The nanobody in this study covered a patch of helices and loops on the arsenate resistance operon repressor from Bacillota. That surface mixed hydrophobic side chains with charged residues and exposed backbone groups.

Target sequence: MKMNTIEIYDSKLTDVRAGCGGNSEVMRIATIIKALVAEGKNIHRYGLIENPEMFTVNKIVDEALKNESALAFPITVVDGEIKRNGTYPSNLELATWLGMTQEELVVLLMKAKMSSRSFCGGDCC

Starting nanobody: QLQLVESGGGLVQAGGSMRLSCAASRNIYPYEVGWHRQAPGKQRELVAKIIVLRIDYADSVKGRFTISRDNTKNTVYLQMNSLKVEDTAVYYCAALDIDTHDQYWGQGTQVTVSS

Predicted structure:
């Protein structure tokens, strides 16, 4: 089975956009990446703040930022080709690109302990 | 809502220098900030932009203009050297929120380069 390389280029890795309701998509992507890496999948996420050089050496990402500015974020590259920009890929898209079955994805998500997500009972966490 | 106020424009002789300022109403670090210009009868064009440490310039101004940022003053600068008559335009400051993609514009400042 051929395993693809997924790279996600984002403005920053840490979402300190404060408070309740933090960016749920950032949390979802961080959770699934952690789980995929634990399973040995070749997936990486870079932040412009944390890894500025990565955004210049990858020419397709460099050009996307020149042409689309920050509107290009987040950028998902699969085997050197942009597959998503402006939005994150779904969990199913990531699994598909990494050669996983839908059943393997379900098992992965159960293992990631969806119960570990923060739980808010009110207007704001 | 982010507010942007440009200043520093005016009349300058060709070959001269001028510095534009764009003061923001709050912290500009989480924004891509850029200068655009619109000459009479032409479309608005990007001149320079800065996001984090990444800087991009239009080819027509490379080597003559420098964009910089002072986060303590929430201000972005455009230093314009070796000015040409072709640089005559209204210069606008713009900020793009890198998370929400909301975009904000200043009112613009006139730069006139005379021969």
């Amino acid at each position: 089975m051929k395993m693809n390389t997924i790279e996600i280029y984002d403005s920053k890795l840490t979402d300190v956009r404060a408070g309740c309701g933090g960016n749920s998509e950032v949390m979802r992507i961080a959770t699934i990446i952690k789980a995929l890496v634990a399973e040995g999948k070749n997936i990486h996420r870079y932040g412009l703040i944390e890894n500025p050089e990565m955004f210049t050496v990858n020419k397709i990402v460099d050009e996307a930022l020149k042409n689309e500015s920050a509107l290009a974020f987040p950028i998902t590259v699969v085997d050197g080709e942009i597959k998503r920009n402006g939005t994150y890929p779904s969990n199913l898209e990531l699994a598909t690109w990494l050669g996983m079955t839908q059943e393997e994805l379900v098992v992965l998500l159960m293992k990631a302990k969806m119960s570990s997500r923060s739980f808010c009972g009110g207007d704001c966490c | 809502q982010l507010q942007l106020v440009e200043s520093g424009g005016g009349l300058v002789q060709a070959g001269g220098s001028m510095r534009l300022s764009c003061a923001a109403s709050r912290n500009i670090y989480p924004y891509e900030v850029g200068w655009h210009r619109q000459a009479p009868g032409k479309q608005r064009e990007l001149v320079a932009k800065i996001i984090v440490l990444r800087i991009d310039y239009a080819d027509s101004v490379k080597g003559r203009f420098t964009i910089s940022r002072d986060n303590t003053k929430n201000t972005v600068y455009l230093q314009m050297n070796s000015l040409k008559v072709e640089d005559t335009a209204v210069y606008y400051c713009a900020a793009l929120d890198i998370d929400t993609h909301d975009q904000y514009w200043g009112q613009g400042t006139q730069v006139t380069v005379s021969s």

All structures and outcomes were computed rather than measured, with each effect judged by comparing predicted interfaces. Residues are numbered sequentially along each chain, without an antibody numbering scheme.

At the start, the nanobody's CDR1 loop touched target Ser69. CDR2 met target Leu48 and the stretch from Asp62 to Ser69, while CDR3 reached target Ser11, Arg17, Ala70 and Leu71. Each variant was made from the running best, initially this design, and compared with it.

## Variant 1: H101G

H101G, in CDR3, was predicted to weaken binding. Binder His101 had donated a hydrogen bond to the backbone of target Ala70 and rested against Leu71. With glycine, the model found no reliable placement for the nanobody. Glycine has no side chain and makes a loop more flexible, and either change could have contributed.

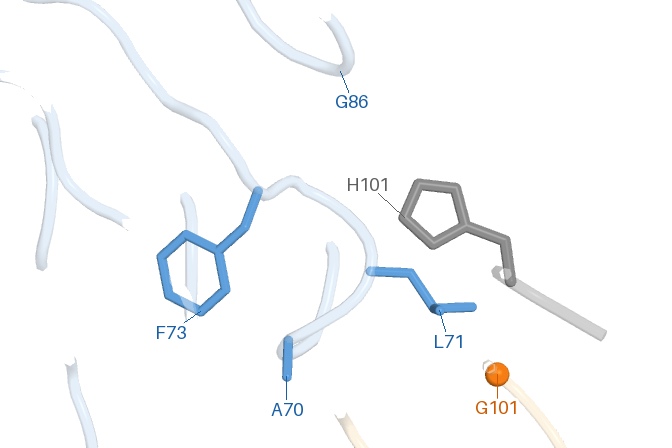
H101G is shown with the old side chain in gray, the new residue in orange, and target Ala70, Leu71, Phe73 and Gly86 in blue. The close-ups each come from a single predicted structure, whose polar contacts are dashed; a bond that most other predictions lack is treated as absent in the text.

## Variant 2: V52L

The CDR2 swap V52L was predicted to be neutral and was not kept. Valine and leucine both lay against target Leu48, so the extra carbon apparently added little to an existing hydrophobic contact.

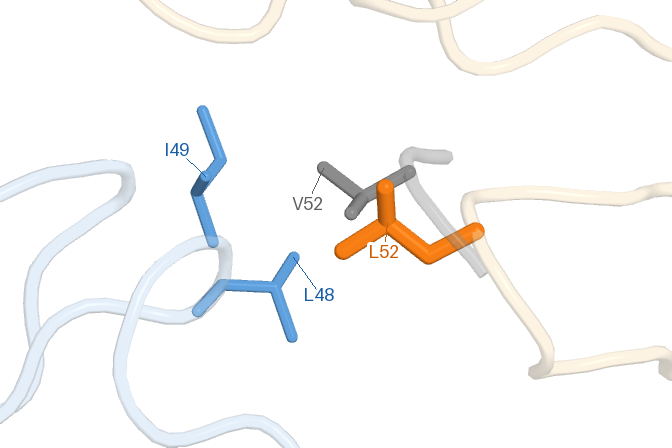
V52L is shown beside target Leu48 and Ile49.

## Variant 3: H101I

H101I was predicted to be deleterious. The complex became too uncertain to assign contacts to isoleucine. In principle it could have replaced histidine's contact with target Leu71, but its side chain cannot hydrogen-bond to the Ala70 backbone. Hydrophobic bulk alone seemed insufficient here.

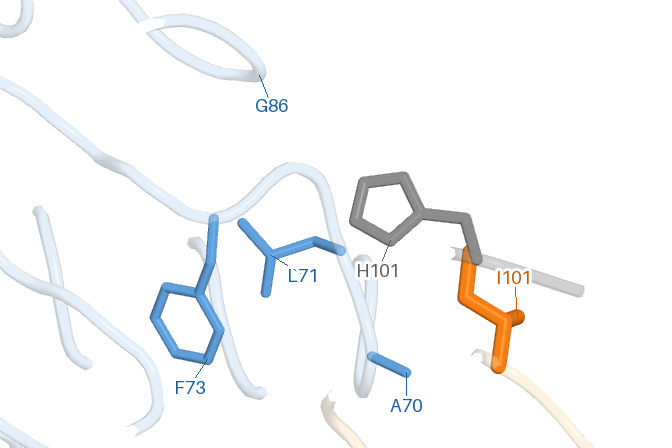
H101I appears with target Ala70, Leu71, Phe73 and Gly86.

## Variant 4: I98Q

Predicted binding weakened with I98Q in CDR3. Binder Ile98 had nestled against target Ser11 and Ala70, whereas the glutamine variant had no dependable pose. A partly buried amide needs hydrogen-bond partners to replace the water it loses, and this spot may not have supplied them.

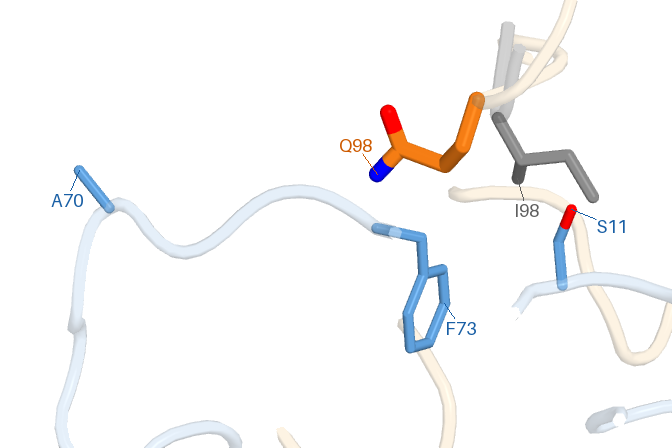
Target Ser11, Ala70 and Phe73 are drawn around I98Q.

## Variant 5: R54L

R54L, in CDR2, left predicted binding about the same, and arginine stayed. Binder Arg54 had formed a salt bridge with target Asp62, hydrogen-bonded to its backbone, and leaned on both Asp62 and Leu65. Leucine gave up the polar interactions and settled against target Phe55, Thr56 and Leu65. The new packing on this helical surface plausibly made up for the loss.

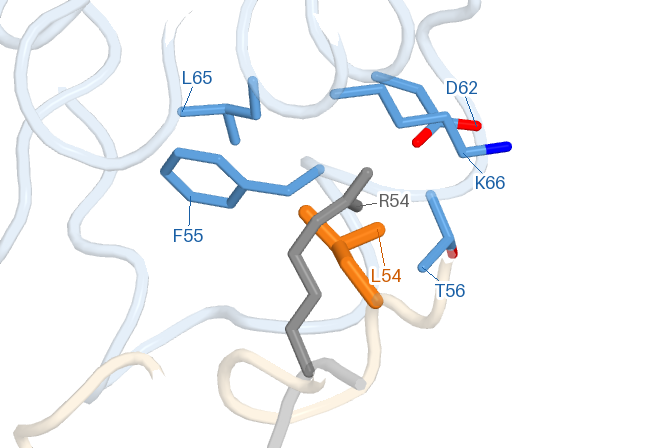
R54L is shown among target Phe55, Thr56, Asp62, Leu65 and Lys66.

## Variant 6: I51L

The prediction for I51L in CDR2 was neutral, so the running best was unchanged. Both isomers touched target Leu48, suggesting that this contact tolerated a change in side-chain branching.

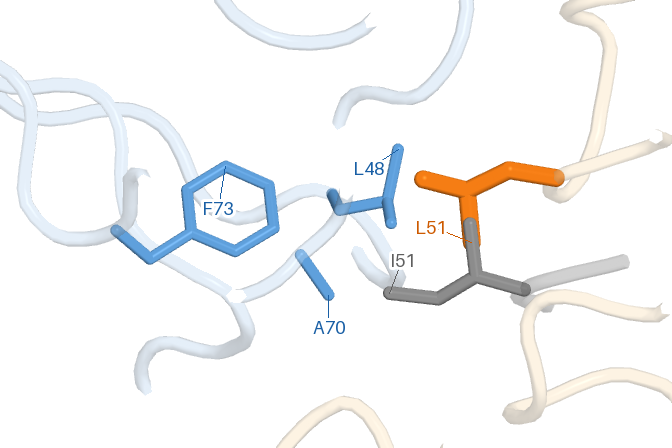
I51L appears alongside target Leu48, Ala70 and Phe73.

## Variant 7: H101A

H101A was predicted to weaken binding. No trustworthy pose remained once histidine's contacts with target Ala70 and Leu71 were removed. Alanine restrains the backbone more than glycine does, so flexibility alone was an unlikely explanation. All three replacements pointed to a need for histidine's ring, which can pack and hydrogen-bond at once.

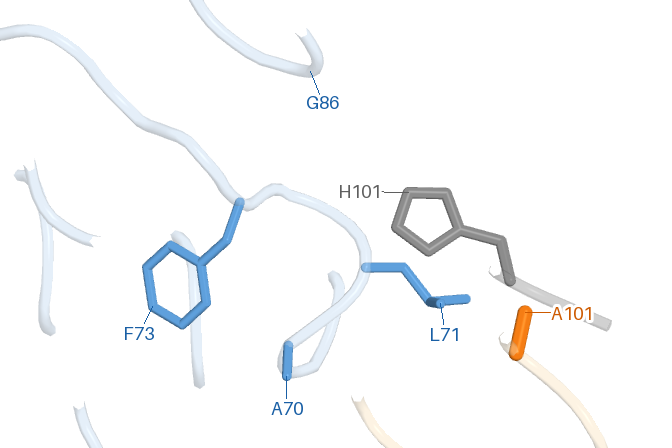
Target Ala70, Leu71, Phe73 and Gly86 frame H101A.

## Variant 8: K49A

K49A, in CDR2, was predicted to be deleterious. Binder Lys49 had hydrogen-bonded to target Ser69 and the backbone of Leu65 and Lys66, and the alanine variant could not be placed with confidence. Backbone carbonyls near the end of a helix make good partners for lysine's positive tip, which probably anchored this loop.

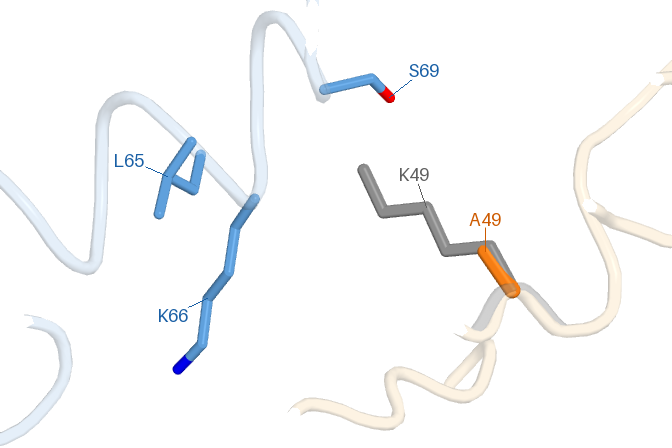
The K49A variant is laid onto the earlier design's pose, with target Leu65, Lys66 and Ser69.

## Variant 9: D56E

Weaker binding was predicted for D56E in CDR2. Binder Asp56 had sat against target Lys66, but with glutamate the arrangement of the complex was uncertain. Because the charge was preserved, the longer and more mobile side chain was the likelier problem.

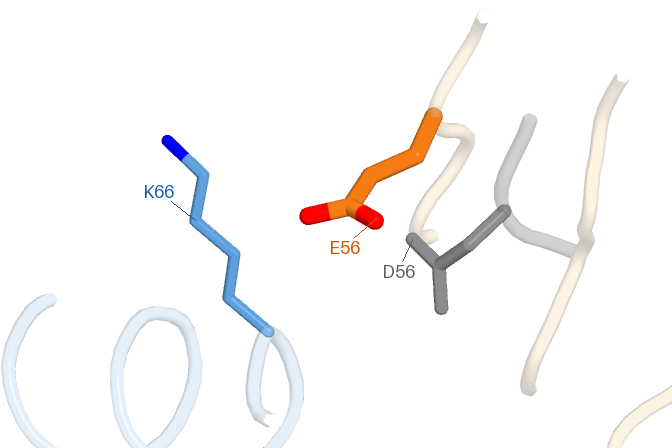
D56E is shown next to target Lys66.

## Variant 10: I98L

I98L was predicted to strengthen binding and became the running best. Leucine kept isoleucine's contact with target Ser11 but no longer lay against Ala70. Meanwhile, binder Glu32 gained a hydrogen bond to the target Ala70 backbone, and binder Lys49 gained packing against target Ser69. Unlike glutamine, leucine kept the position hydrophobic, and its different branching may have let other residues settle more closely.

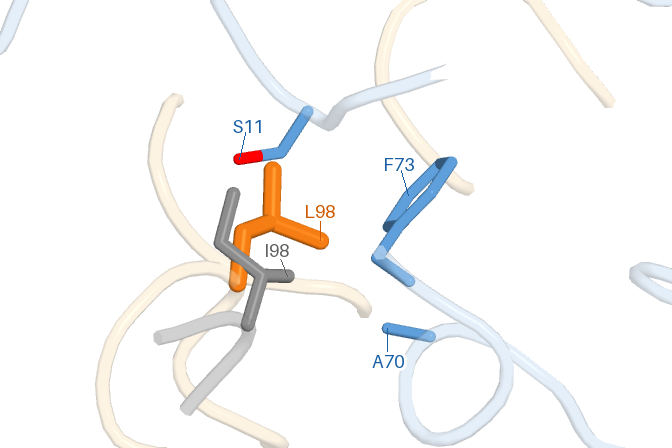
I98L appears with target Ser11, Ala70 and Phe73.

## Variant 11: Y29R

Y29R, in CDR1, was predicted to be neutral and was not carried forward. Binder Tyr29 had only grazed target Ile49, and arginine found no lasting partner. In this design there seemed to be little contact to lose.

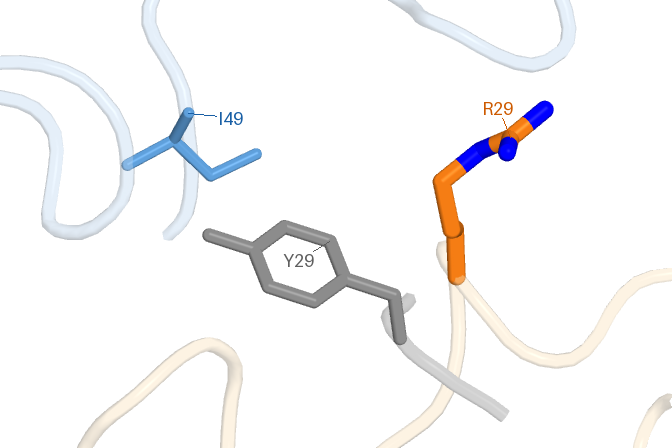
Y29R is drawn with target Ile49.

## Variant 12: D56Q

The swap D56Q was predicted to weaken binding. Glutamine merely brushed target Lys66, where aspartate had packed. Binder Lys49 also lost its hydrogen bonds to the backbone of target Leu65 and Lys66, and binder Glu32 stopped packing against target Ser69. Glutamate and glutamine are both one carbon longer than aspartate, suggesting that extra length here disturbed the neighboring contacts.

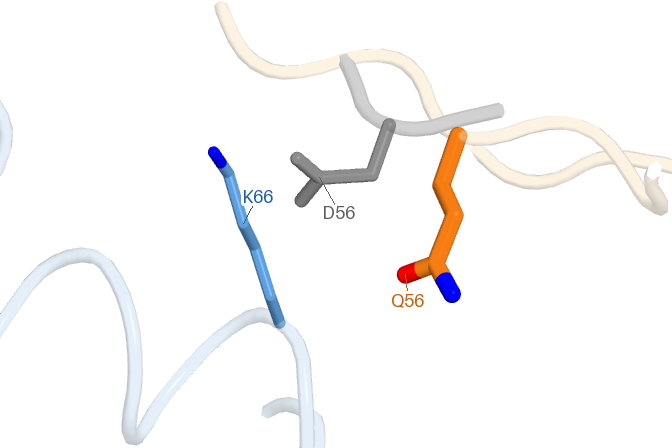
Target Lys66 is shown beside D56Q.

## Variant 13: P30F

P30F, in CDR1, was predicted to be beneficial and joined I98L in the running best. Proline had made no consistent contact, whereas phenylalanine reached target Lys12 and Ile49. An aromatic ring can cover both an isoleucine and the hydrocarbon stem of a lysine. That added packing probably explained the gain, although removing proline's backbone constraint may also have helped.

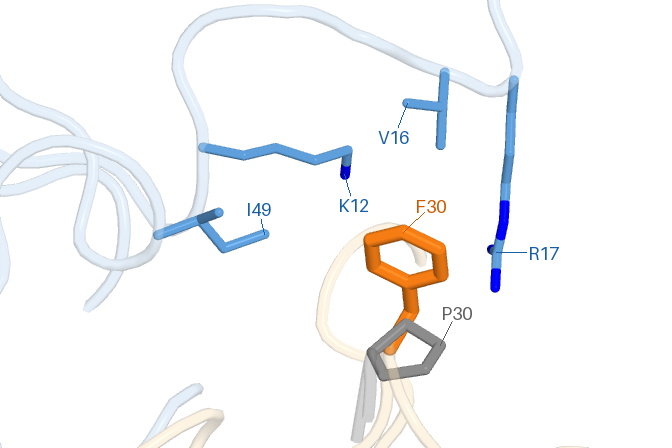
P30F is shown among target Lys12, Val16, Arg17 and Ile49.

## Variant 14: L96I

Predicted binding strengthened with L96I in CDR3, making P30F/L96I/I98L the running best. Isoleucine touched target Ala70 and Leu71, just as leucine had in the preceding design. The gains lay elsewhere: binder Glu32 now pressed against target Ala70, while binder His101 hydrogen-bonded to the target Phe73 backbone and met Gly86. Branching closer to the backbone may have adjusted the loop and seated the histidine better.

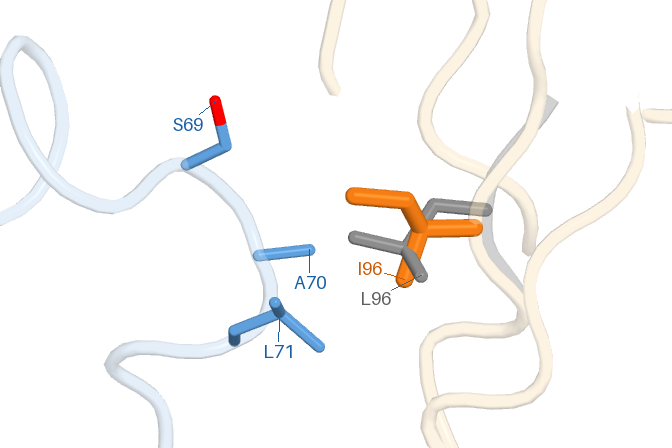
L96I appears beside target Ser69, Ala70 and Leu71.

## Variant 15: Y29F

Y29F was predicted to be deleterious. By now binder Tyr29 rested against target Ile49. Phenylalanine touched both Leu48 and Ile49, but the pose shifted. Binder Phe30 gained target Ser11 and Leu48 while losing Val16, and binder Ile51 gained target Leu65. Binder Lys49 lost its hydrogen bonds to the backbone of target Leu65 and Lys66.

The added packing apparently did not compensate for those losses. Arginine had been tolerated here before P30F and L96I, so either the position had grown more sensitive or it suited a side chain with a polar tip.

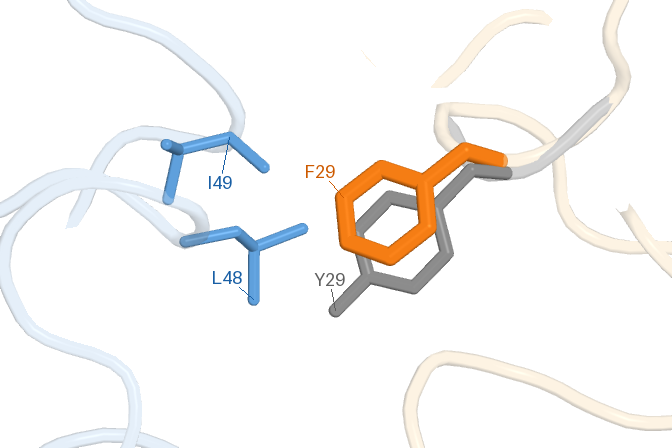
Y29F is shown with target Leu48 and Ile49, with the old binder laid onto the new pose.

## Variant 16: D99I

D99I, in CDR3, was predicted to weaken binding greatly. In the running best, binder Asp99 formed salt bridges with target Lys12 and Arg17. The isoleucine variant yielded no convincing complex, probably because a hydrocarbon side chain left those positive charges without their partner.

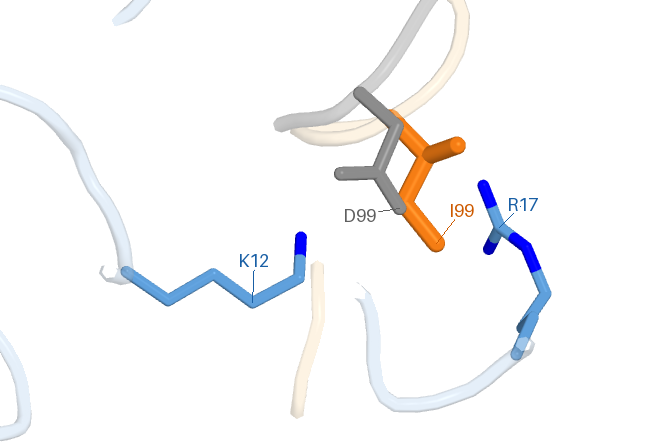
The D99I variant is laid onto the earlier design's pose, with target Lys12 and Arg17.

## Variant 17: R54E

The prediction for R54E was strongly deleterious. Binder Arg54 had paired with target Asp62, hydrogen-bonded to the Phe55 and Asp62 backbone, and lain along Leu65. With glutamate, no reliable pose emerged. Since uncharged leucine had been tolerated in the starting design, repulsion from target Asp62 was a likelier cause than loss of the salt bridge alone.

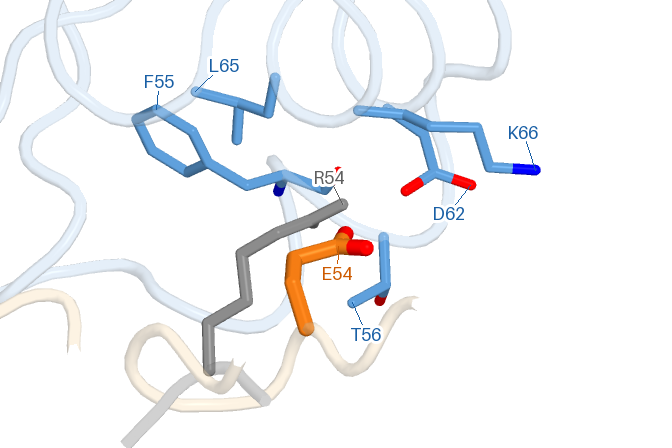
Target Phe55, Thr56, Asp62, Leu65 and Lys66 are drawn around R54E.

## Variant 18: E32D

Much weaker binding was predicted for E32D in CDR1. Aspartate kept both the packing against target Ala70 and the hydrogen bond to its backbone, but lost glutamate's contact with Ser69. Shorter reach may have strained the fit, though this small change in contacts did not explain so large an effect.

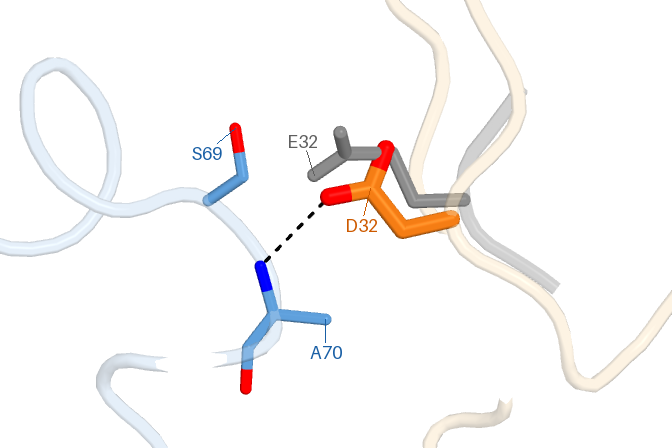
E32D is shown with target Ser69 and Ala70.

## Variant 19: L98M

L98M was predicted to be neutral, and leucine was retained. Both side chains lay against target Ser11. Each is hydrophobic and unbranched at its first carbon, which may explain why they suited a position where isoleucine and glutamine had fared less well.

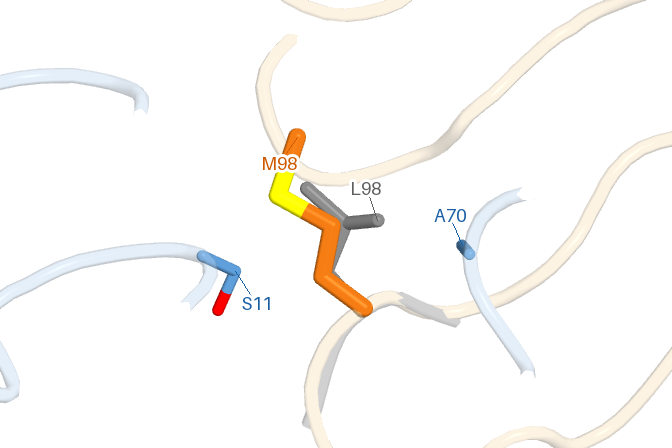
L98M appears next to target Ser11 and Ala70.

## The overall best

The best design was P30F/L96I/I98L. It was predicted to bind far better than the start, although its modelled interface was only moderately confident.

Final sequence: QLQLVESGGGLVQAGGSMRLSCAASRNIYFYEVGWHRQAPGKQRELVAKIIVLRIDYADSVKGRFTISRDNTKNTVYLQMNSLKVEDTAVYYCAAIDLDTHDQYWGQGTQVTVSS

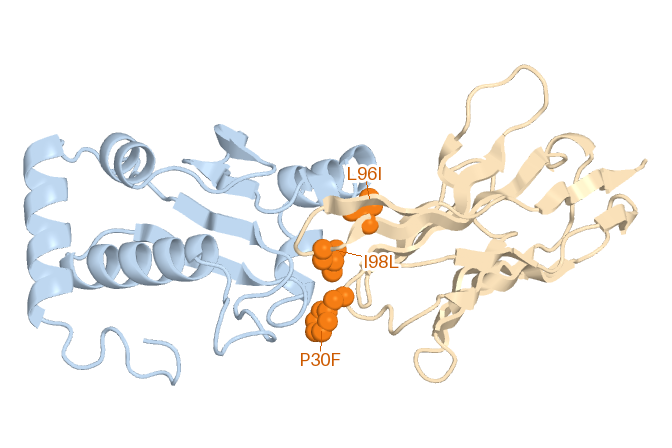
The whole final complex is shown with the target in pale blue, the binder in pale orange and the P30F/L96I/I98L side chains as orange spheres.

## What this target wants from a binder

The predictions favored polar anchors with suitable reach and charge. Binder Asp99 supplied an acid for target Lys12 and Arg17, and binder Glu32 spanned target Ser69 and Ala70. Binder Lys49 offered hydrogen bonds to target Ser69 and the Leu65 and Lys66 backbone, while binder His101 combined packing with hydrogen bonds to the target Ala70 and Phe73 backbone.

Around these anchors, the predictions favored hydrophobic side chains on the binder: Phe30 against target Lys12, Val16 and Ile49, Ile96 against target Ala70 and Leu71, and leucine or methionine at 98 against target Ser11. Binder positions 51 and 52 accepted either aliphatic residue tried against target Leu48, and position 54 accepted arginine or leucine. Tyrosine remained the choice at binder position 29, beside target Ile49.

The predictions argued against placing an acid at binder position 54 or glutamine at 98, lengthening Asp56, shortening Glu32, or removing the polar groups of Lys49, Asp99 and His101. They also disfavored phenylalanine at 29, where extra packing came at the cost of hydrogen bonds to the target's backbone.